# A nanobody against the acidic helical face of a bacterial DUF1987 protein

The target is a DUF1987 domain-containing protein from bacteria, and the sequence used may be only one domain of it. The binder is a nanobody. Both chains are numbered sequentially, so binder positions do not follow an antibody numbering scheme.

Target sequence: MEPIHREATTSTPTIHFDPVQHVLQISGESYPENAIAYYAPLIDALSTYLGEPAANLTIKLNVRYLNTSSVKSLMDIFDIADEAHRRGQTVEVYWYHDIDDDRSLQIAEEFSEDLTLPFHTEALSNGNTV

Starting binder sequence: QVQLQESGGGLVQAGGSLRLSCAGSGRTDDIFRYAWFRQAPGKEREFVSSINRFSGSAVYRDSVKGRFTIARDNAANAVYLQMNSLKPEDTAVYYCAARDFGIRDYYWGQGTQVTVSS

Here is the predicted structure of the unmutated complex.
């Protein structure tokens, strides 16, 4: 499976999917005009990758803002991950937030409420990045 | 602003059923989660159930699992609570609640009384 790398723009996050290291990273802010089109390649790749019973995944997020359509796309990503977890695959989420960014923490809490996979929130001190 | 109006409360015998309805109006486009809470006399308000408006994923307090079902109708901006196998301890004022994504505070309805007689 080919890795995915997308550089951040003004309105879209950095995305790095490494199927060899079993890591998905998403960082920044997301408010694209067409979130469905923006996220579709990643969602398709994750569905294929986690369709393999032996596949593991660690999802790492450092997200500061999401518009409503990006929330829906991220919800789809987490649902794919949670379904793989329920099938017995090792899938977990680390949500990083700046120590003073309560809004990002509230976003994480919202997503985790519906999920059964291990979902960890971690405060970053100044100078740390995902 | 979101306004919520409950209906469907009443008096029912133990073992019976009720269906609560909640109609939302106003600025409802940003609502991410609907919930039902209840408050019995002399007790604190407690969580009953919630539903993700988009995925339909539902969460229930343990004491109501298998007896209560939450559902939403996004076209009607409505949420429902089907309550089966009711027990006297389910007697409470039931509140519809809604909140925007990532916002801890709820918008609250006025409440509807449910009374389950033994």
């Amino acid at each position: 499976m080919e890795p995915i790398h997308r550089e951040a723009t003004t309105s879209t996050p950095t995305i790095h999917f490494d199927p060899v290291q079993h890591v998905l990273q998403i960082s920044g802010e997301s408010y694209p005009e067409n979130a469905i089109a923006y996220y579709a390649p990643l969602i398709d790749a994750l569905s294929t990758y986690l369709g393999e019973p032996a596949a593991n995944l660690t999802i790492k997020l450092n997200v500061r803002y999401l518009n409503t359509s990006s929330v829906k796309s991220l919800m789809d990503i987490f649902d794919i991950a949670d379904e793989a977890h329920r099938r017995g695959q090792t899938v977990e989420v680390y949500w990083y937030h700046d120590i003073d960014d309560d809004r990002s923490l509230q976003i994480a809490e919202e997503f985790s409420e519906d999920l059964t996979l291990p979902f960890h929130t971690e405060a970053l001190s100044n100078g740390n990045t995902v | 602003q979101v306004q919520l109006q409950e209906s469907g409360g009443g008096l029912v015998q133990a073992g019976g059923s009720l269906r609560l309805s909640c109609a939302g109006s106003g600025r409802t486009d940003d609502i991410f989660r609907y919930a039902w809470f209840r408050q019995a006399p002399g007790k604190e308000r407690e969580f009953v159930s919630s539903i993700n408006r988009f995925s339909g994923s539902a969460v229930y307090r343990d004491s109501v699992k298998g007896r209560f079902t939450i559902a939403r109708d996004n076209a009607a901006n409505a949420v429902y609570l089907q309550m089966n196998s009711l027990k006297p301890e389910d007697t409470a004022v039931y509140y519809c609640a809604a909140r925007d994504f990532g916002i801890r505070d709820y918008y609250w309805g006025q409440g509807t009384q449910v009374t389950v007689s033994s």

## The helical site

The structures and the binding outcomes below are all computed, none measured, so every effect on binding is a prediction.

The binder sits on helices of the target. Much of this surface is acidic: D102, E109, E110, E113 and D114. Beside the acids lies a nonpolar patch that includes V71, M75, I107 and F111, and the basic R103 and polar Q106 are close by.

In the starting model, three binder arginines answer the acids. R33 in CDR1 forms salt bridges with E110, E113 and D114; R99 in CDR3 pairs with E110 and E113; R104 in CDR3 pairs with D102 and E109 and lies against Q106. Binder F32 and F101 cover the nonpolar patch, and F54 in CDR2 reaches K72 and M75. N52 hydrogen-bonds to D114, S57 rests on the same residue, and the backbone of G102 hydrogen-bonds to E110. This design is the first baseline.

## Position 33 and the CDR3 loop

The first candidate carries R33K. The arginine it replaces bridges three target acids, E110, E113 and D114, and lysine keeps the positive charge. If the binder is edited by R33K, it is predicted to bind the target much less strongly. The baseline stays. The model gives no reliable placement for K33, so its contacts cannot be read. Charge alone is apparently not enough here; arginine's broader, multiply hydrogen-bonding head group may suit a cluster of acids better.

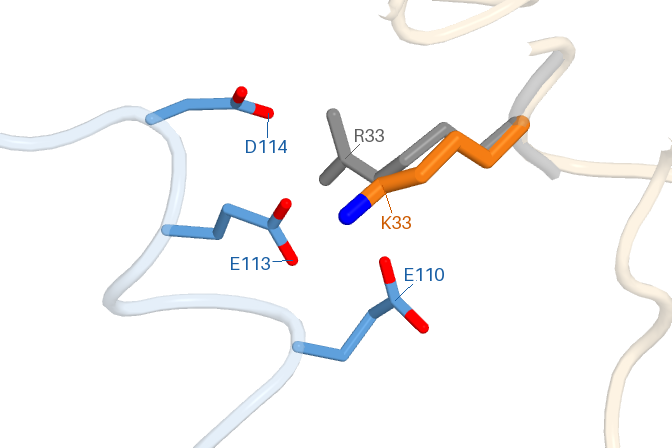
Close-up of R33K laid onto the earlier design's pose, with the old side chain in gray, the new one in orange and target residues E110, E113 and D114 in blue. Each close-up shows one of several predicted models, with close polar atoms joined by dashes; some don't hold up in repeat predictions, and the text doesn't count them.

The next candidate carries I103D, in CDR3. I103 makes only slight contact with the target's R103, Q106 and E110, so an acid here would have both a basic and an acidic neighbor. Introducing I103D into the binder is predicted to raise its affinity for the target by a large margin, and the edit is carried forward. Binder D103 now forms a salt bridge with target R103. The likely reason is charge: a nonpolar side chain with little to do gives way to one that pairs with a basic residue.

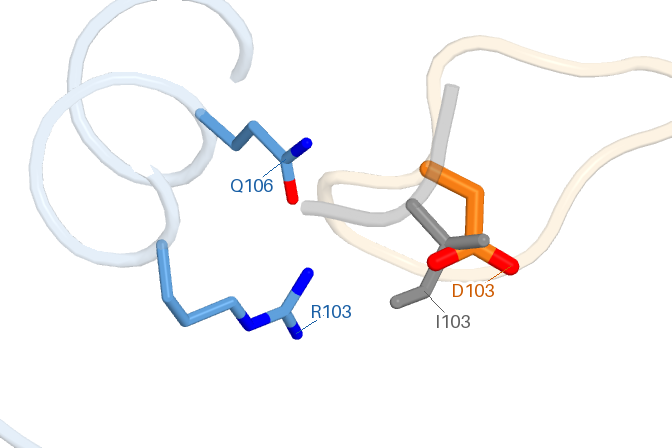
Close-up of I103D, with target residues R103 and Q106.

On this new baseline, R99 keeps its salt bridge with E110 but no longer one with E113. The candidate is R99K, which again exchanges one basic residue for another. Per the model, R99K probably impairs recognition of the target, and the baseline is unchanged. K99 still forms the salt bridge with E110, so the listed contacts do not explain the loss.

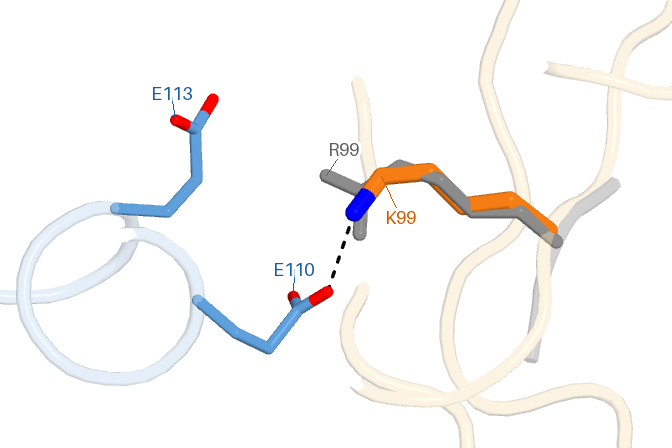
Close-up of R99K, with target residues E110 and E113.

G102S comes next. G102 has no side chain; its contribution is a hydrogen bond from its backbone to E110. If G102S is introduced, the predicted verdict for binding is a large impairment, and the edit is dropped. No dependable pose emerges for S102. One inference is that even a small side chain is poorly accommodated where the backbone itself meets the target.

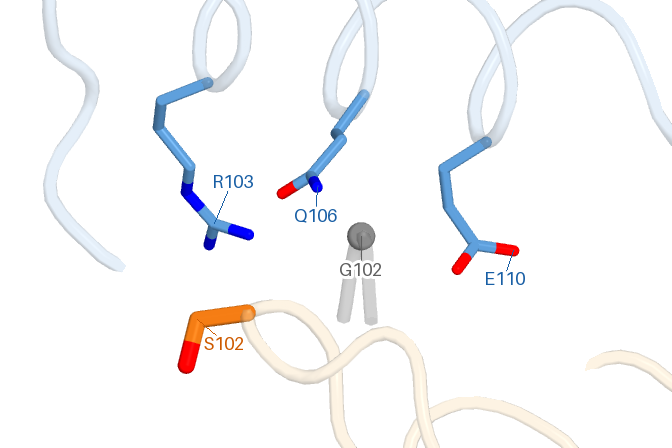
Close-up of G102S laid onto the earlier design's pose, with target residues R103, Q106 and E110.

## The CDR2 tip and the arginines at 104 and 33

Two CDR2 edits arrive together: N52G and F54I. N52 hydrogen-bonds to D114, while F54 now rests on K72 alone. In simulations of the complex with the target, the variant with both edits is predicted to bind far less favorably than the baseline, which therefore stands. Neither new residue is placed with confidence. Glycine cannot replace the side-chain chemistry of asparagine, which may matter, but this candidate cannot divide the blame between its two edits.

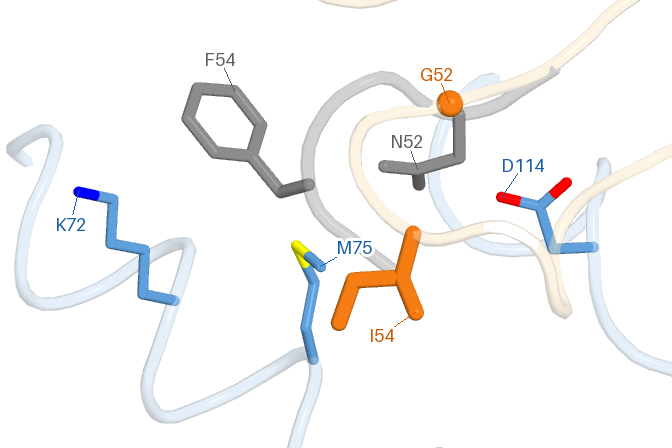
Close-up of N52G and F54I laid onto the earlier design's pose, with target residues K72, M75 and D114.

The following candidate is R104Q. R104 forms salt bridges with D102 and E109 and lies along Q106; glutamine is also polar but carries no charge. If we introduce R104Q, what we see in the model is much looser binding, and R104 is retained. The contacts of Q104 are too uncertain to describe. The loss fits the removal of a positive charge that faces two acids.

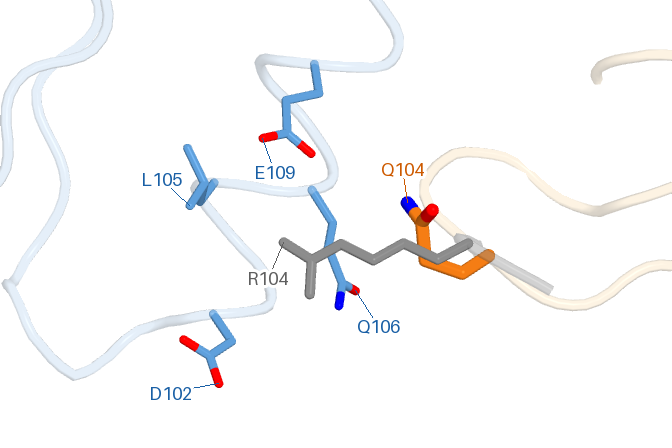
Close-up of R104Q, with target residues D102, L105, Q106 and E109.

R33S returns to CDR1. In the current baseline R33 pairs with E110 and D114 and rests against E113. Serine is short and uncharged. If the binder is edited by R33S, it is predicted to bind the target much less strongly, and the edit is not kept. S33 has no trustworthy pose. Serine lacks both the charge and the reach of arginine, a plausible reason for the drop.

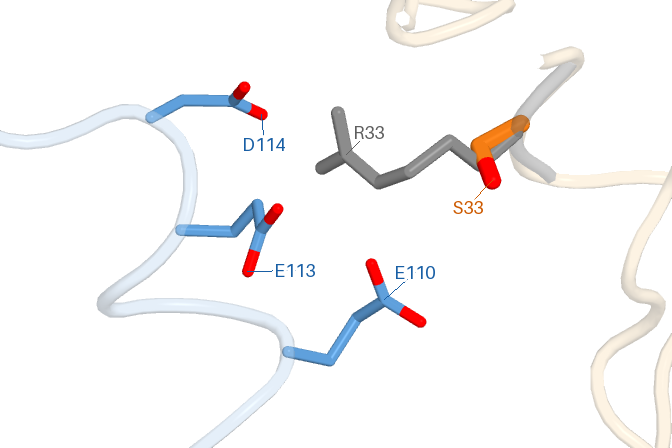
Close-up of R33S laid onto the earlier design's pose, with target residues E110, E113 and D114.

The next candidate changes two arginines at once, R33Y and R104D. The first gives up the pairing with E110 and D114; the second puts an acid where R104 has been meeting D102 and E109. Introducing R33Y and R104D into the binder is predicted to lower its affinity for the target greatly, so neither is adopted. Neither residue settles into a clear position. Two positive charges are lost and a negative one is added beside acids, which probably brings repulsion, though the share of each edit is unknown.

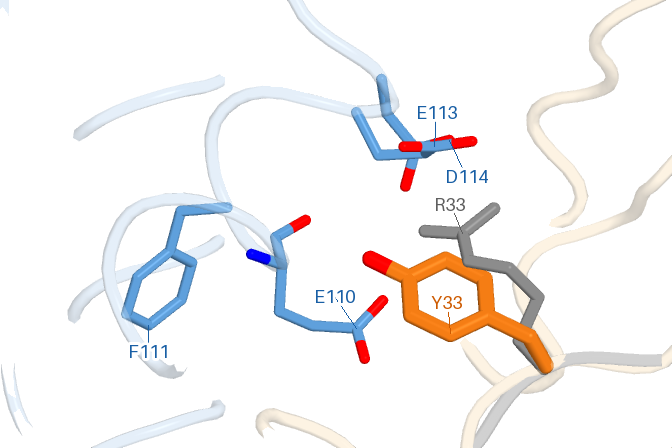
Close-up of R33Y laid onto the earlier design's pose, with target residues E110, F111, E113 and D114.

## Positions 54, 99 and 55

F54I now appears alone. F54 still rests on K72 only, and isoleucine is smaller, nonpolar and not aromatic. Per the model, F54I probably enhances recognition of the target, a plain gain, and it joins the baseline. I54 contacts M75 as well as K72. The smaller side chain may simply fit better beside nonpolar M75. Because this edit helps by itself on the same background, the earlier loss with N52G points to N52G, or to the pairing of the two, rather than to F54I alone.

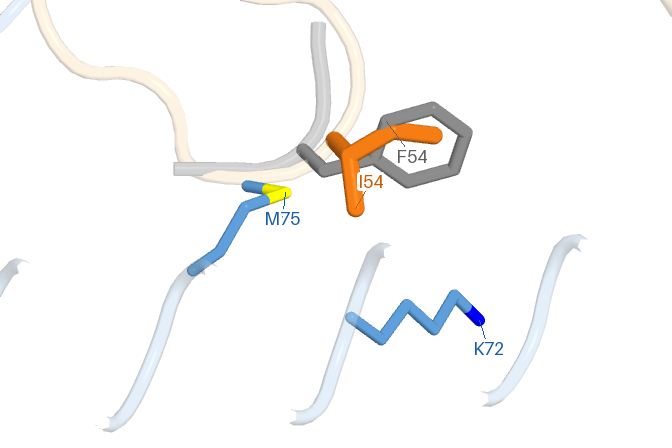
Close-up of F54I, with target residues K72 and M75.

R99K is then tried again, this time with I54 in place. R99 still pairs with E110. If R99K is introduced, the predicted verdict for binding is essentially no change, and the baseline keeps its arginine. K99 forms the same salt bridge with E110. That agrees with the even result, but the contacts do not show why the same edit costs binding before F54I and not after it.

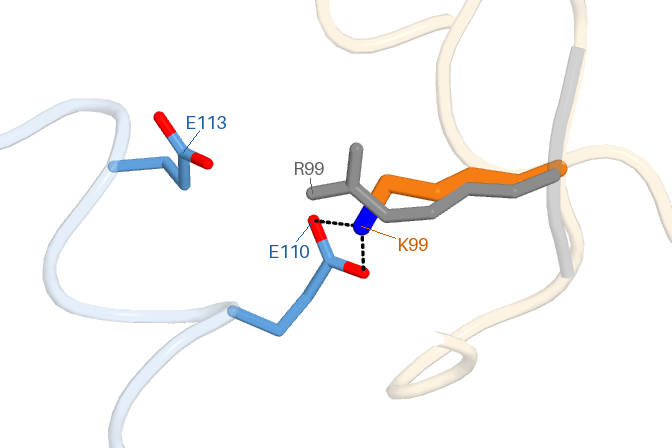
Close-up of R99K, with target residues E110 and E113.

S55W places a large aromatic residue in CDR2. S55 has only a passing contact with M75, so there is little to lose and perhaps some nonpolar contact to gain. In simulations of the complex with the target, the S55W variant is predicted to bind far less favorably than the baseline, and it is set aside. Yet W55 does rest against M75, and S57 gains a hydrogen bond to D114. The contacts alone do not account for the result; the bulk of tryptophan may carry a cost that they do not show.

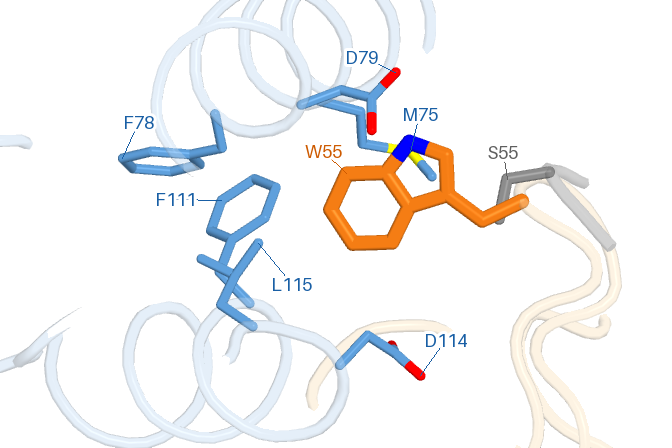
Close-up of S55W, with target residues M75, F78, D79, F111, D114 and L115.

## The nonpolar patch and its charged surroundings

F32L and D100L are introduced together. F32 covers M75 and E110, while D100 has a faint contact with E110. If we introduce F32L and D100L, what we see in the model is much looser binding, and both are left out. Neither leucine can be placed with confidence. Losing the broad aromatic ring of F32 is one possible cause, but nothing here separates it from the change at position 100.

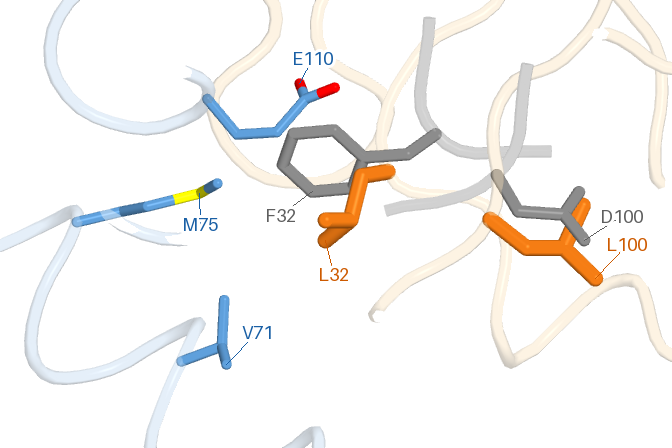
Close-up of F32L and D100L, with target residues V71, M75 and E110.

R104G removes the side chain that bridges D102 and E109 and lies along Q106. If the binder is edited by R104G, it is predicted to bind the target much less strongly, and R104 remains. G104 keeps only a trace of contact with Q106. The side chain of R33 gains a hydrogen bond to the backbone of E110, which evidently does not make up the difference. Lost charge pairing is again the likely reason.

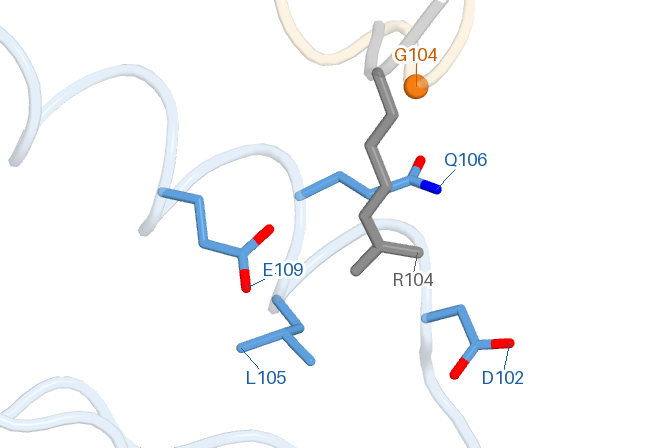
Close-up of R104G, with target residues D102, L105, Q106 and E109.

Another double candidate joins S57T to G102I. S57 rests on D114, and the G102 backbone hydrogen-bonds to E110. Introducing S57T and G102I into the binder is predicted to lower its affinity for the target greatly, and the baseline holds. No firm contacts can be assigned to T57 or I102. A bulky side chain at 102 may be hard to fit, in keeping with the result for G102S, but the effect of S57T remains unresolved.

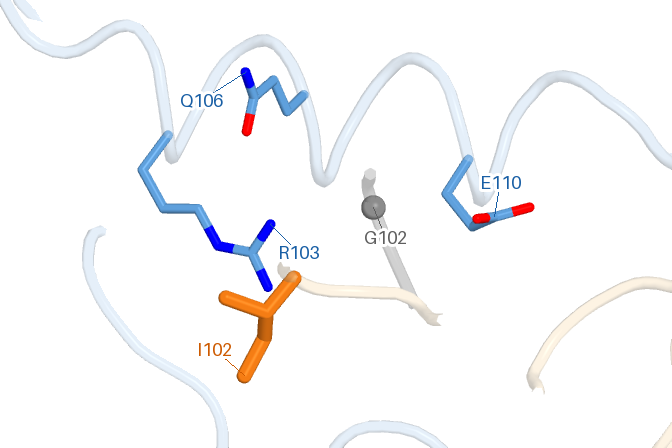
Close-up of G102I laid onto the earlier design's pose, with target residues R103, Q106 and E110.

R33Q tests a longer polar side chain than serine at the position that pairs with E110 and D114 and rests on E113. Per the model, R33Q probably impairs recognition of the target severely, and it is not carried forward. Q33 has no well-defined pose. Polarity without positive charge seems insufficient beside these acids.

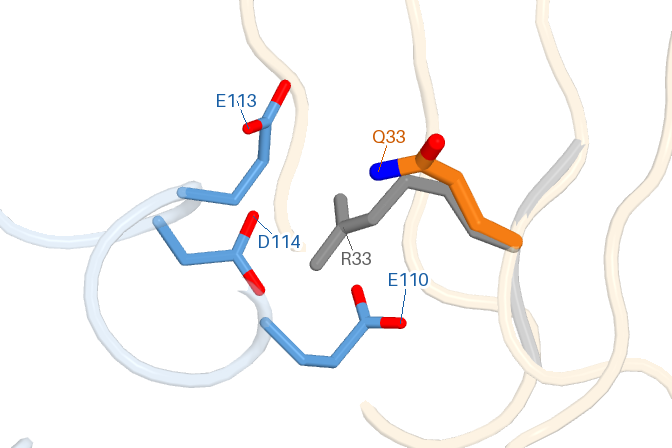
Close-up of R33Q laid onto the earlier design's pose, with target residues E110, E113 and D114.

## CDR2 beside E113 and D114

S50N and R99K form the next candidate. S50 has little contact with E113, and R99 holds its salt bridge with E110. If S50N and R99K are introduced, the predicted verdict for binding is a plain improvement, and both enter the baseline. N50 hydrogen-bonds to E113, and K99 keeps the bridge to E110. Since R99K alone makes almost no difference on this same background, the gain probably comes from S50N or from the two together; asparagine's longer polar side chain plausibly helps it engage E113.

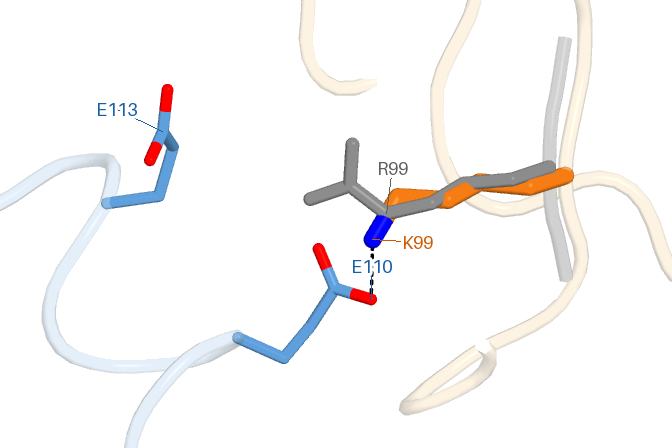
Close-up of R99K, with target residues E110 and E113.

S57G isolates position 57, where the serine rests on D114. In simulations of the complex with the target, the S57G variant is predicted to bind less favorably than the baseline, so S57 stays. G57 has no lasting contact with the target. The loss of even a small side chain beside D114 is a reasonable explanation.

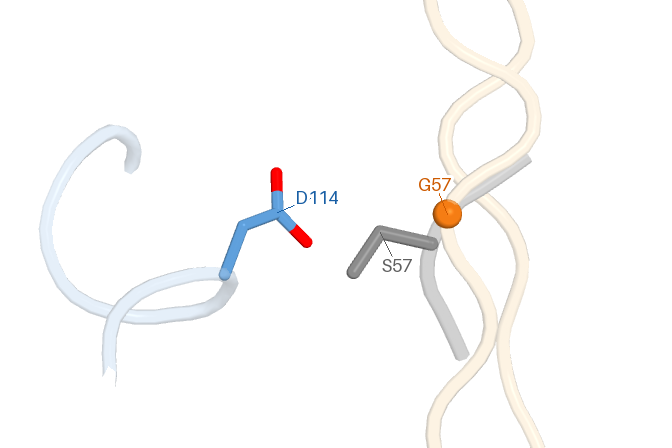
Close-up of S57G, with target residue D114.

## The resulting design

The overall best is the baseline that combines I103D, F54I, S50N and R99K. It is predicted to bind far better than the starting design, and its modelled interface is confident.

Final binder sequence: QVQLQESGGGLVQAGGSLRLSCAGSGRTDDIFRYAWFRQAPGKEREFVSNINRISGSAVYRDSVKGRFTIARDNAANAVYLQMNSLKPEDTAVYYCAAKDFGDRDYYWGQGTQVTVSS

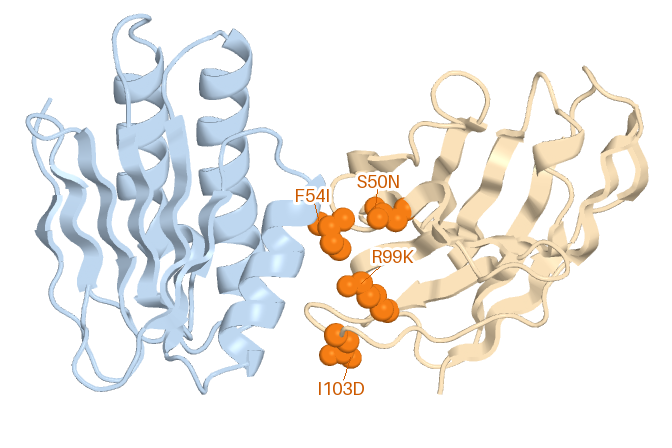
The whole final complex, with the target in pale blue, the binder in pale orange and the side chains that differ from the start as orange spheres.

## What this target wants from a binder

The predictions favor positive charge against the acidic helices, in the right form at each position. At 33 they favor arginine: lysine, serine and glutamine each bring a large predicted loss, and tyrosine fails in company with R104D. At 104 they also favor arginine, since glutamine and glycine both fail alone. Position 99 is more tolerant, accepting lysine or arginine once I54 is present.

Target R103 calls for the opposite charge, which D103 supplies. Around E113 and D114, small or medium polar side chains are favored: N50, probably N52, and S57 rather than glycine. Threonine at 57 is untested by itself.

Near M75, the predictions favor compact, nonpolar I54 over phenylalanine and advise against tryptophan at 55, even though it gains a contact. F32 and F101 cover the nonpolar patch in the final model; retaining F32 is prudent, although its only replacement came with D100L, and F101 is never varied. Position 102 is best left as glycine, because serine alone is predicted to be very harmful and isoleucine fails alongside S57T.

The broader lesson is that a preserved or added contact does not guarantee a better prediction. K99 keeps its salt bridge whether the outcome is a loss or a tie, and W55 gains a neighbor while binding is predicted to weaken.